# Nanobody mutations against Cas2

The target was the CRISPR-associated endoribonuclease Cas2 from a Leptospiraceae bacterium.

Target sequence: MKNLWIISYDISNPKRLRKVAKFLEGYGTRIQESVFKVYVNDRDIEKIKWELTKKIEEIDSIFYFRFCNSCAERIQNQNPKLFQFDKDLTFRIF

Starting nanobody, numbered sequentially along the chain: QVQLQESGGGLVQAGGSLRLSCAASGYNISGYILGWYRQAPGKEREFVAAISDSGVTFYADSVKGRFTISRDNAKNTVYLQMNSLKPEDTAVYYCAAIRVEGRPRYYWGQGTQVTVSS

Computed backbone of the complex, before any changes:
């Protein structure tokens, strides 16, 4: 079963920042400067966490937010033309 | 503070088996990725195996199919079953507990020697 995850990071080094962003683009979509959405199952989110831990340093930080699918439907966006949620459970991708 | 203590190392002939244990004390390790790393003389410490809090496992290519990582959260312990051992597996094996949310934090044991003779 896949869920929406929002991944938010704070990475000060530009090279590490680019590596993290490039890695996450393989799984999902950037929605803000340091925020990605991914729609993945439990095995893939654990793989993402494992791989990201290897790409960041102790000065950096990353948070992972899981949304149930009904909760994901209620995420509000001040500018909906620039922000879309991707889900497998019948939500339309914008 | 997480404290980790490895046990189960020793001398074994090639083709043999060993089971390493790593017990965490004074703290609950729920929510951590637990892992095993090794360091041979004159080489850098290298990844061997890891297991997430939810039980998802990761292995270095050199040990896939021979080593099995597991965890027992009730005993606050992680295990490494090492089968079909080769001389190139000779190293000091270190247990690790890794916090992956927020700032990453690595906690290390003191290591246990594994020696595989031909």
């Amino acid at each position: 079963m896949k869920n929406l995850w929002i991944i938010s990071y704070d990475i000060s080094n530009p090279k590490r920042l680019r590596k993290v962003a490039k890695f996450l683009e393989g799984y999902g979509t950037r929605i803000q400067e340091s925020v990605f959405k991914v729609y993945v199952n439990d095995r893939d989110i654990e793989k993402i966490k494992w791989e990201l831990t290897k790409k960041i340093e102790e000065i950096d930080s990353i948070f992972y937010f899981r949304f149930c699918n009904s909760c994901a439907e209620r995420i509000q966006n001040q500018n909906p033309k620039l922000f879309q949620f991707d889900k497998d459970l019948t939500f339309r991708i914008f | 503070q997480v404290q980790l203590q490895e046990s189960g190392g020793g001398l074994v002939q090639a083709g043999g088996s060993l089971r390493l244990s790593c017990a965490a004390s004074g703290y609950n390790i729920s929510g951590y990725i637990l892992g095993w790393y090794r360091q041979a003389p004159g080489k850098e410490r290298e990844f061997v195996a890891a297991i997430s809090d939810s039980g998802v496992t990761f292995y270095a290519d050199s040990v896939k199919g021979r080593f099995t990582i597991s965890r027992d959260n009730a005993k606050n312990t992680v295990y490494l079953q090492m089968n079909s051992l080769k001389p190139e597996d000779t190293a000091v094996y270190y247990c690790a507990a890794i916090r992956v949310e927020g700032r990453p934090r690595y906690y290390w044991g003191q290591g246990t020697q594994v020696t595989v003779s031909s």

All structures and binding effects described here were predicted by computation, and none was measured in the laboratory.

## P104R

With the CDR3 mutation P104R, the nanobody was predicted to bind more tightly than the starting design. Proline had rested against the target's loop residues I56, E57 and E58. Arginine kept the contacts with I56 and E57, formed a salt bridge with E57, reached the target's helical T53, and hydrogen bonded to the backbones of T53 and I56.

A long, positive side chain plausibly suited this acidic loop and its available backbone carbonyls, enough to offset a lost contact between binder I98 and target W50. This variant became the template, the best design so far and the basis for further mutations.

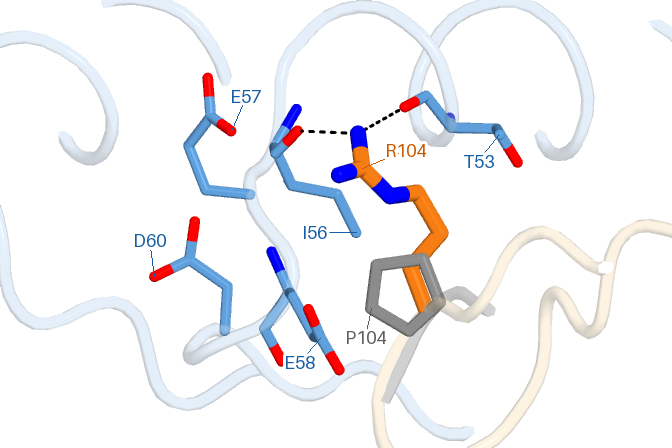
P104R beside target T53, I56, E57, E58 and D60, with the old side chain in gray, the new one in orange and target residues in blue. Each close-up shows one of several predicted models, with close polar atoms joined by dashes; the discussion ignores those that don't recur across predictions.

## R105D

R105D, at the next CDR3 position, gave a variant predicted to bind much more weakly than the template. Arginine had formed a salt bridge with target E58, and aspartate put a negative charge near that same glutamate. Binder Y106 also lost its contact with target T53. Turning an attraction into a repulsion was the likely cause, and R105 was retained.

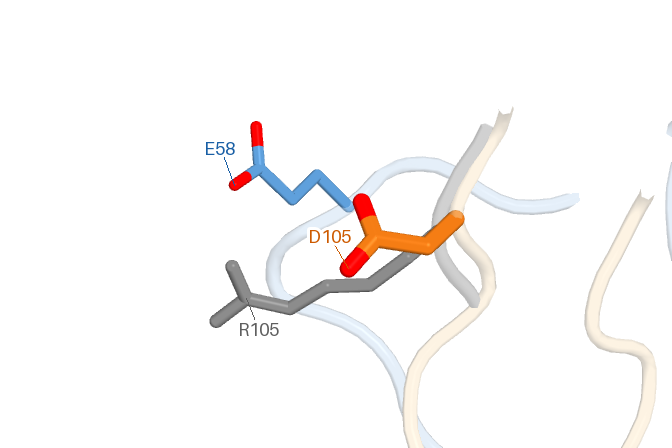
R105D shown with target E58.

## R104L

The CDR3 mutation R104L was predicted to tighten binding. Leucine gave up arginine's salt bridge and its hydrogen bonds to target T53 and I56. It lay against target I56, E57 and E58, and its backbone hydrogen bonded to the backbone of target D60. Nearby, binder R105 lost its salt bridge with target E58, while binder Y106 gained both packing and a backbone hydrogen bond with that residue.

Two salt bridges had thus been traded for a different fit along the loop. Exposed charge pairs compete with water and often contribute little, so close packing and backbone pairing may have been worth more here. The L104 variant became the template.

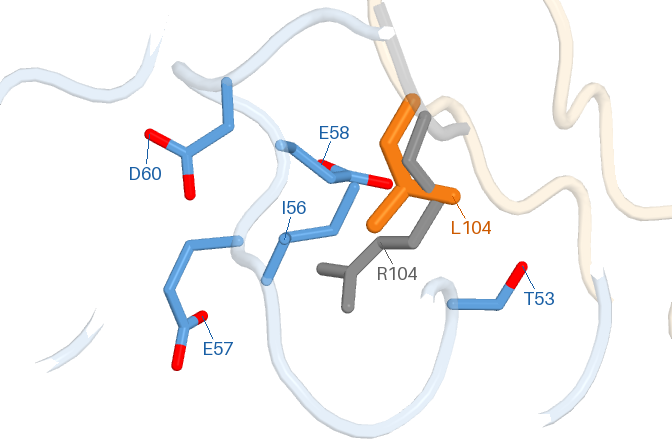
R104L shown with target T53, I56, E57, E58 and D60.

## F58L and E101V

Much weaker binding was predicted when F58L in CDR2 was combined with E101V in CDR3. The binder's F58 ring had touched both K47 and W50 on the target helix, whereas leucine reached only W50. Binder E101 had formed a salt bridge with target K49 and packed against target Y64. Valine did neither, touching target F63 instead, and binder Y106 no longer packed against target E58.

Either the smaller surface at 58 or the missing charge at 101 could have been responsible. Neither mutation was carried forward.

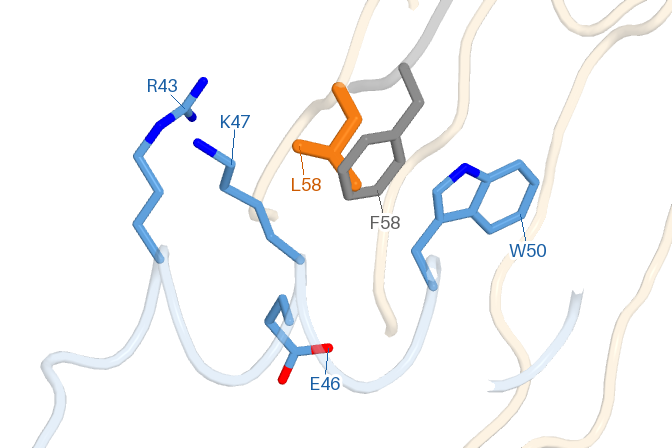
F58L shown with target R43, E46, K47 and W50.

## S52D and G102R

The variant carrying S52D in CDR2 and G102R in CDR3 was predicted to bind far more weakly. In the template, binder S52 sat against target E46, and binder G102 made a backbone hydrogen bond with I62 in a target strand. The variant could not be placed reliably on the target, so its contacts were unknown.

Aspartate may have been repelled by E46, and arginine may have been too bulky or conformationally restricted to replace glycine against the strand. The two effects could not be separated, and the template stayed as it was.

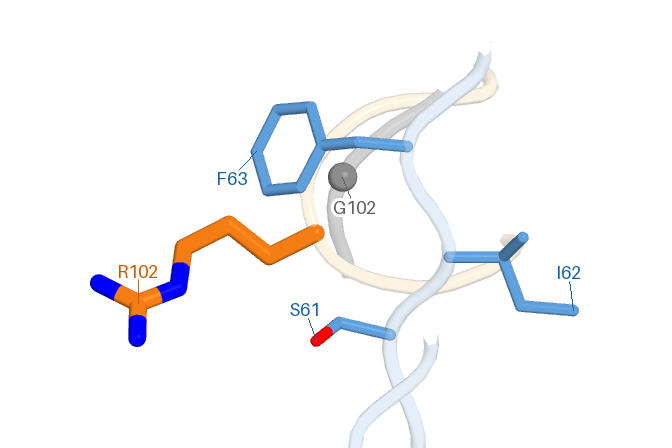
G102R, with the variant overlaid on the template's pose, shown with target S61, I62 and F63.

## V100L

V100L in CDR3 sharply weakened predicted binding. Leucine touched the same target residues as valine, K49 and T53, but contacts disappeared elsewhere. Binder S52 and V56 came away from target E46 and R43, respectively, and the salt bridge between binder E101 and target K49 broke.

The longer side chain may have held the nanobody slightly off the helix, which would explain how one extra carbon affected both CDR2 and CDR3. Valine was kept.

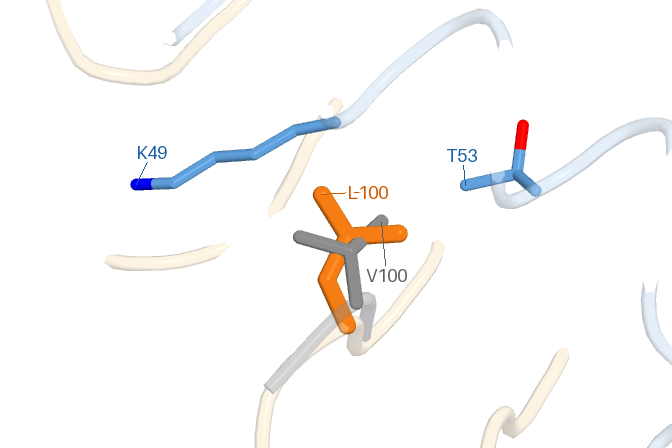
V100L shown with target K49 and T53.

## F58R

With F58R in CDR2, the nanobody was predicted to bind much more weakly. Arginine still lay against target K47 and W50, but binder V56 lost its contact with target R43, and binder Y106 its packing against target E58.

Although arginine can stack on tryptophan, it also brought a positive charge to a patch containing the target's K47 and R43. A neutral, rigid ring probably fitted there better, and the template kept F58.

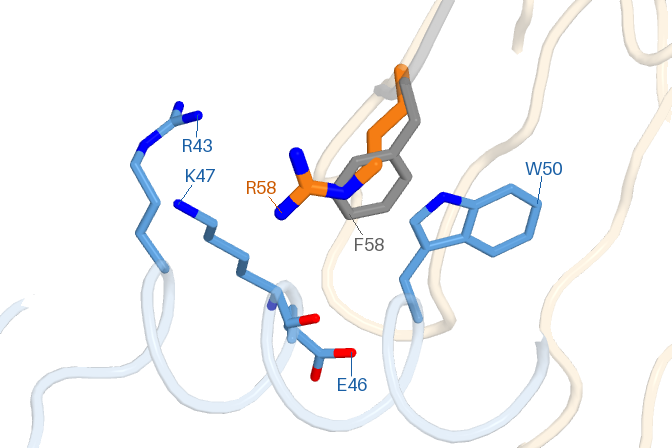
F58R shown with target R43, E46, K47 and W50.

## F58S

F58S was also predicted to bind far more weakly than the template, and no dependable binding arrangement emerged for it. Serine was presumably too small and polar to cover target K47 and W50 as the CDR2 phenylalanine had. Together with the arginine and leucine variants, this suggested a need for a broad nonpolar face, although leucine had been tried only alongside another mutation. F58 remained.

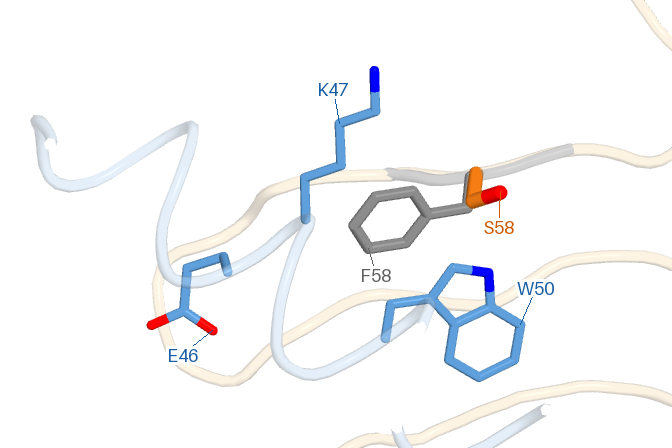
F58S, with the variant overlaid on the template's pose, shown with target E46, K47 and W50.

## S52I

Predicted binding became much weaker with S52I in CDR2. Isoleucine touched target E46 just as serine had, so the contacts alone did not explain the loss. One possibility was that a bulky, branched hydrocarbon fitted poorly beside the carboxylate and displaced water without offering a hydrogen bond in return. The mutation was not kept.

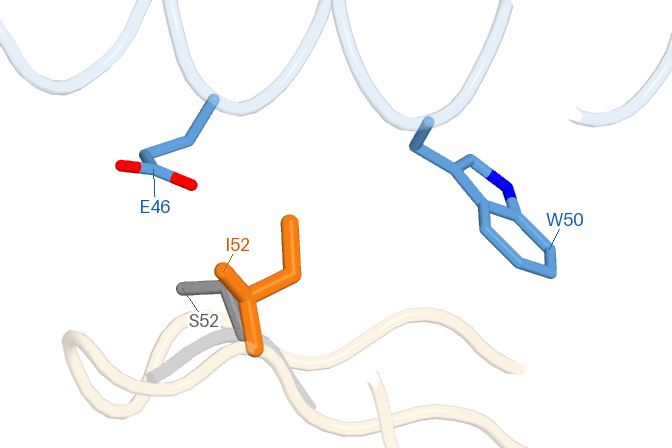
S52I shown with target E46 and W50.

## S52H

Histidine at the same position, S52H, likewise gave a variant predicted to bind far more weakly. Where serine had sat against target E46, histidine's contacts could not be read because the modelled complex was too uncertain. Histidine can donate a hydrogen bond, so polarity alone was apparently insufficient. Every replacement tried at binder position 52 was larger than serine, which pointed to limited room. The template kept S52.

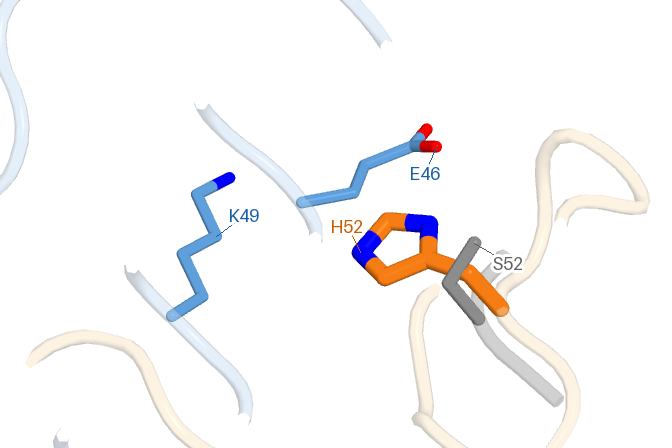
S52H shown with target E46 and K49.

## I33F and D53S

Together, I33F in CDR1 and D53S in CDR2 were predicted to make the nanobody bind more tightly. Binder I33 had touched only target W50, while phenylalanine covered both W50 and K49. Binder D53 had made no consistent contact, and serine only grazed target E46. Its neighbours, binder S52 and S54, however, both gained hydrogen bonds to E46.

The ring probably improved packing on the helix, and removing a negative charge may have let CDR2 settle around the glutamate. Neither mutation could be credited alone. Both entered the template.

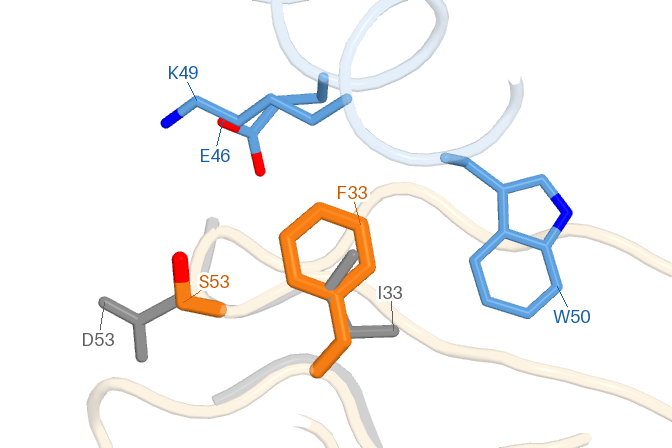
I33F and D53S shown with target E46, K49 and W50.

## L104Y

L104Y in CDR3 led to much weaker predicted binding. Tyrosine preserved leucine's packing against target I56, E57 and E58 and its backbone bond to target D60, and it added packing and a hydrogen bond at target T53. Elsewhere, binder S54 lost its hydrogen bond to target E46, and binder Y106 stopped packing against target E58.

Accommodating the large ring may have shifted the rest of the interface, outweighing the local gains. Leucine stayed in the template.

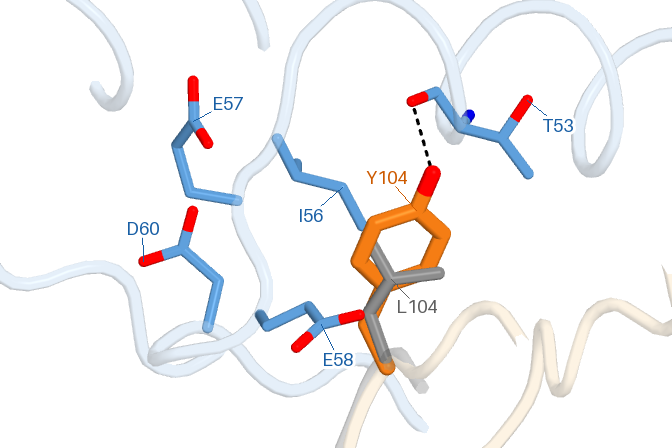
L104Y shown with target T53, I56, E57, E58 and D60.

## L104P

Restoring the original proline with L104P gave a variant predicted to bind more weakly. Proline still touched target I56, E57 and E58, but the backbone hydrogen bond to target D60 was gone, as were binder Y106's hydrogen bond and packing with E58. Proline has no backbone NH to donate and constrains the chain, which likely kept CDR3 from pairing as closely with the target loop. L104 was retained.

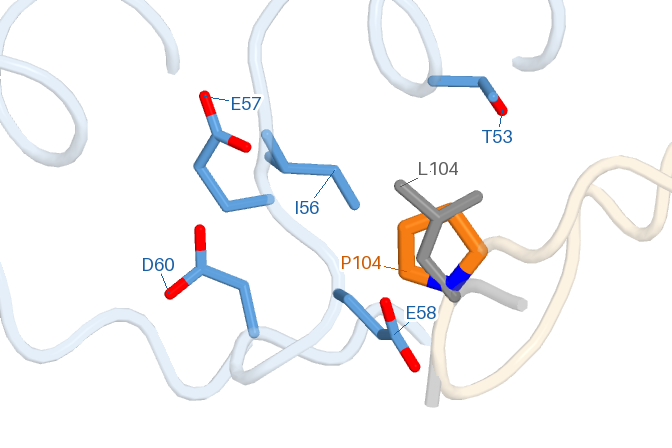
L104P shown with target T53, I56, E57, E58 and D60.

## F33I and L104R

Returning to two earlier residues, with F33I in CDR1 and L104R in CDR3, was predicted to weaken binding greatly. Isoleucine touched target W50 but no longer K49. Arginine recovered its salt bridge with target E57 and its hydrogen bonds to the target's T53 and I56 backbones, at the expense of the bond to D60. Binder R105 again paired with target E58, and binder Y106 touched target T53. Meanwhile, binder S52 and S54 lost their hydrogen bonds to target E46, and binder I98 came off target W50.

The restored salt bridges apparently could not compensate. This variant still carried D53S, so that mutation was not enough by itself to secure the bonds to E46. The template was unchanged.

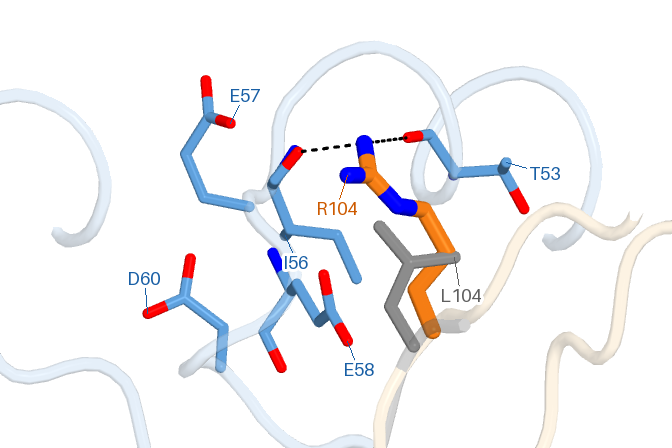
L104R shown with target T53, I56, E57, E58 and D60.

## I98W

The I98W variant, altered in CDR3, was predicted to bind much more weakly. Isoleucine had packed against target W50. Tryptophan touched both W50 and T53, and binder L104 also came into contact with target T53. In exchange, binder V100 lost target T53, binder E101 lost target Y64, and binder S54 lost its hydrogen bond to target E46.

As with V100L, extra bulk against the helix seemed to displace contacts that were already well arranged. I98 was kept.

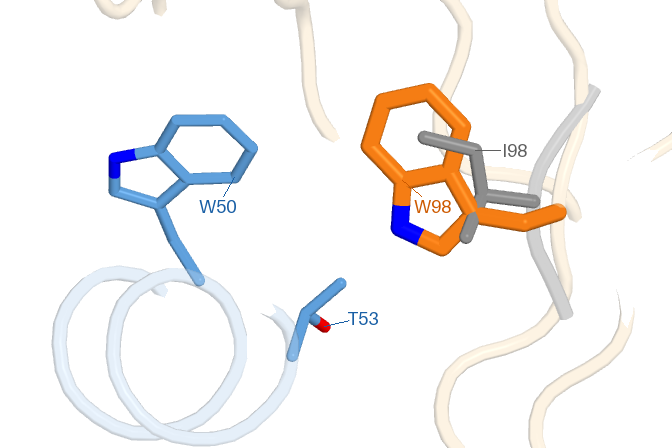
I98W shown with target W50 and T53.

## S54A

S54A in CDR2 left predicted binding essentially unchanged. Serine had hydrogen bonded to target E46, while alanine simply rested against it. That bond therefore appeared to contribute little, or to be replaceable by packing. Its loss in the L104Y and I98W variants was probably a sign of a shifted interface more than the main cause of their weaker predicted binding. The template kept S54.

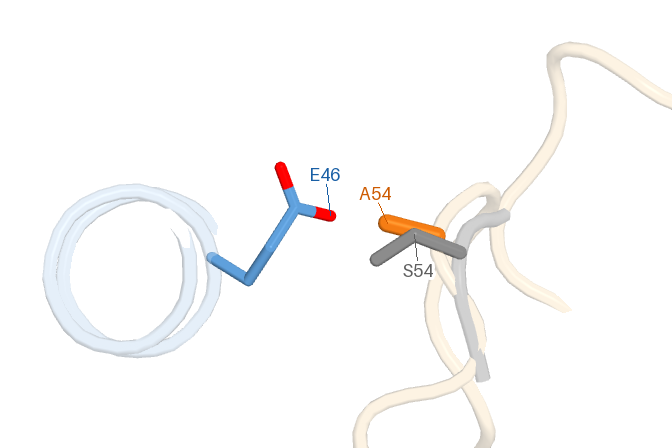
S54A shown with target E46.

## R105H

With R105H in CDR3, the nanobody was predicted to bind about as tightly as the template. Arginine by then only brushed target E58, and histidine formed a hydrogen bond with it, to no clear benefit. The position seemed to accept either hydrogen bond donor, in contrast to the aspartate tried on an earlier template. R105 remained.

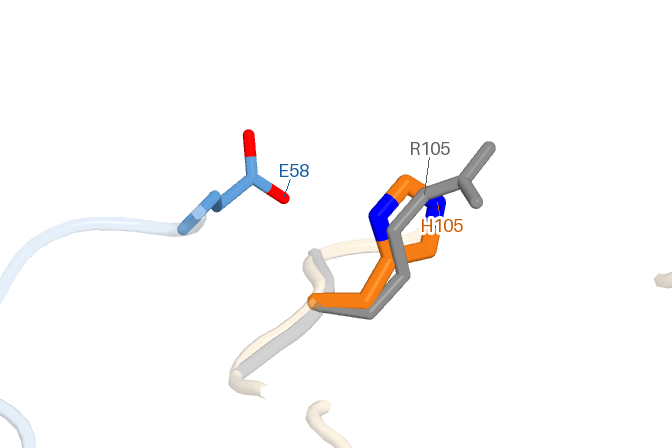
R105H shown with target E58.

## The final design

The best design was the template established by I33F and D53S, which also carried leucine in place of the original P104. It was predicted to bind far more tightly than the starting nanobody, with a confidently modelled interface.

Final sequence: QVQLQESGGGLVQAGGSLRLSCAASGYNISGYFLGWYRQAPGKEREFVAAISSSGVTFYADSVKGRFTISRDNAKNTVYLQMNSLKPEDTAVYYCAAIRVEGRLRYYWGQGTQVTVSS

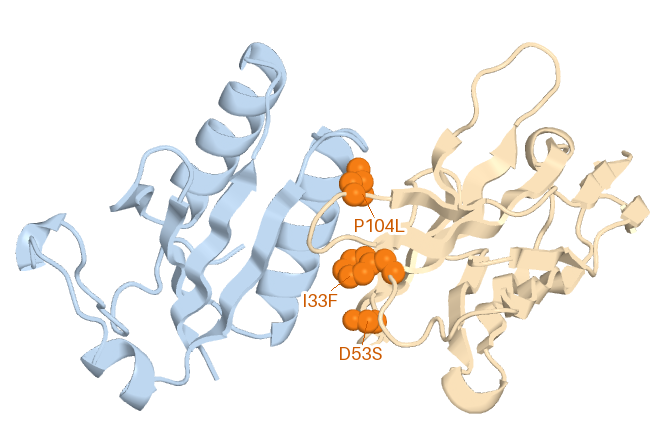
The final complex, with the target in pale blue, the nanobody in pale orange and the side chains that differ from the starting design as orange spheres.

## What the predictions favored against Cas2

The predictions favored a closely fitted nonpolar surface around target W50, supplied by binder F33, framework F47, A50, F58 and I98. The best design had aromatic rings at 33 and 58, which also covered the target's K49 and K47, and compact branched side chains at 98 and 100. Enlarging either of those last two, or putting a small polar or positive residue at 58, was strongly disfavored.

Around target E46, small neutral residues in CDR2 were preferred. Binder position 52 fared best as serine, 53 was serine in the best design, and 54 accepted serine or alanine. Binder V56 packed beside them against target R43 and E46. In CDR3, the salt bridge from E101 to target K49 and the backbone bond from G102 to target I62 appeared worth preserving, though each position was changed only as part of a pair.

Along the target's acidic loop, the predictions favored backbone hydrogen bonds and moderate hydrophobic packing, with binder R103 and Y106 bonded to target E58 and binder L104 to target D60. Leucine outperformed proline, arginine and tyrosine at 104, while 105 tolerated arginine or histidine. The main things to avoid were a negative charge facing target E58 and larger side chains whose new contacts came at the expense of the fit elsewhere.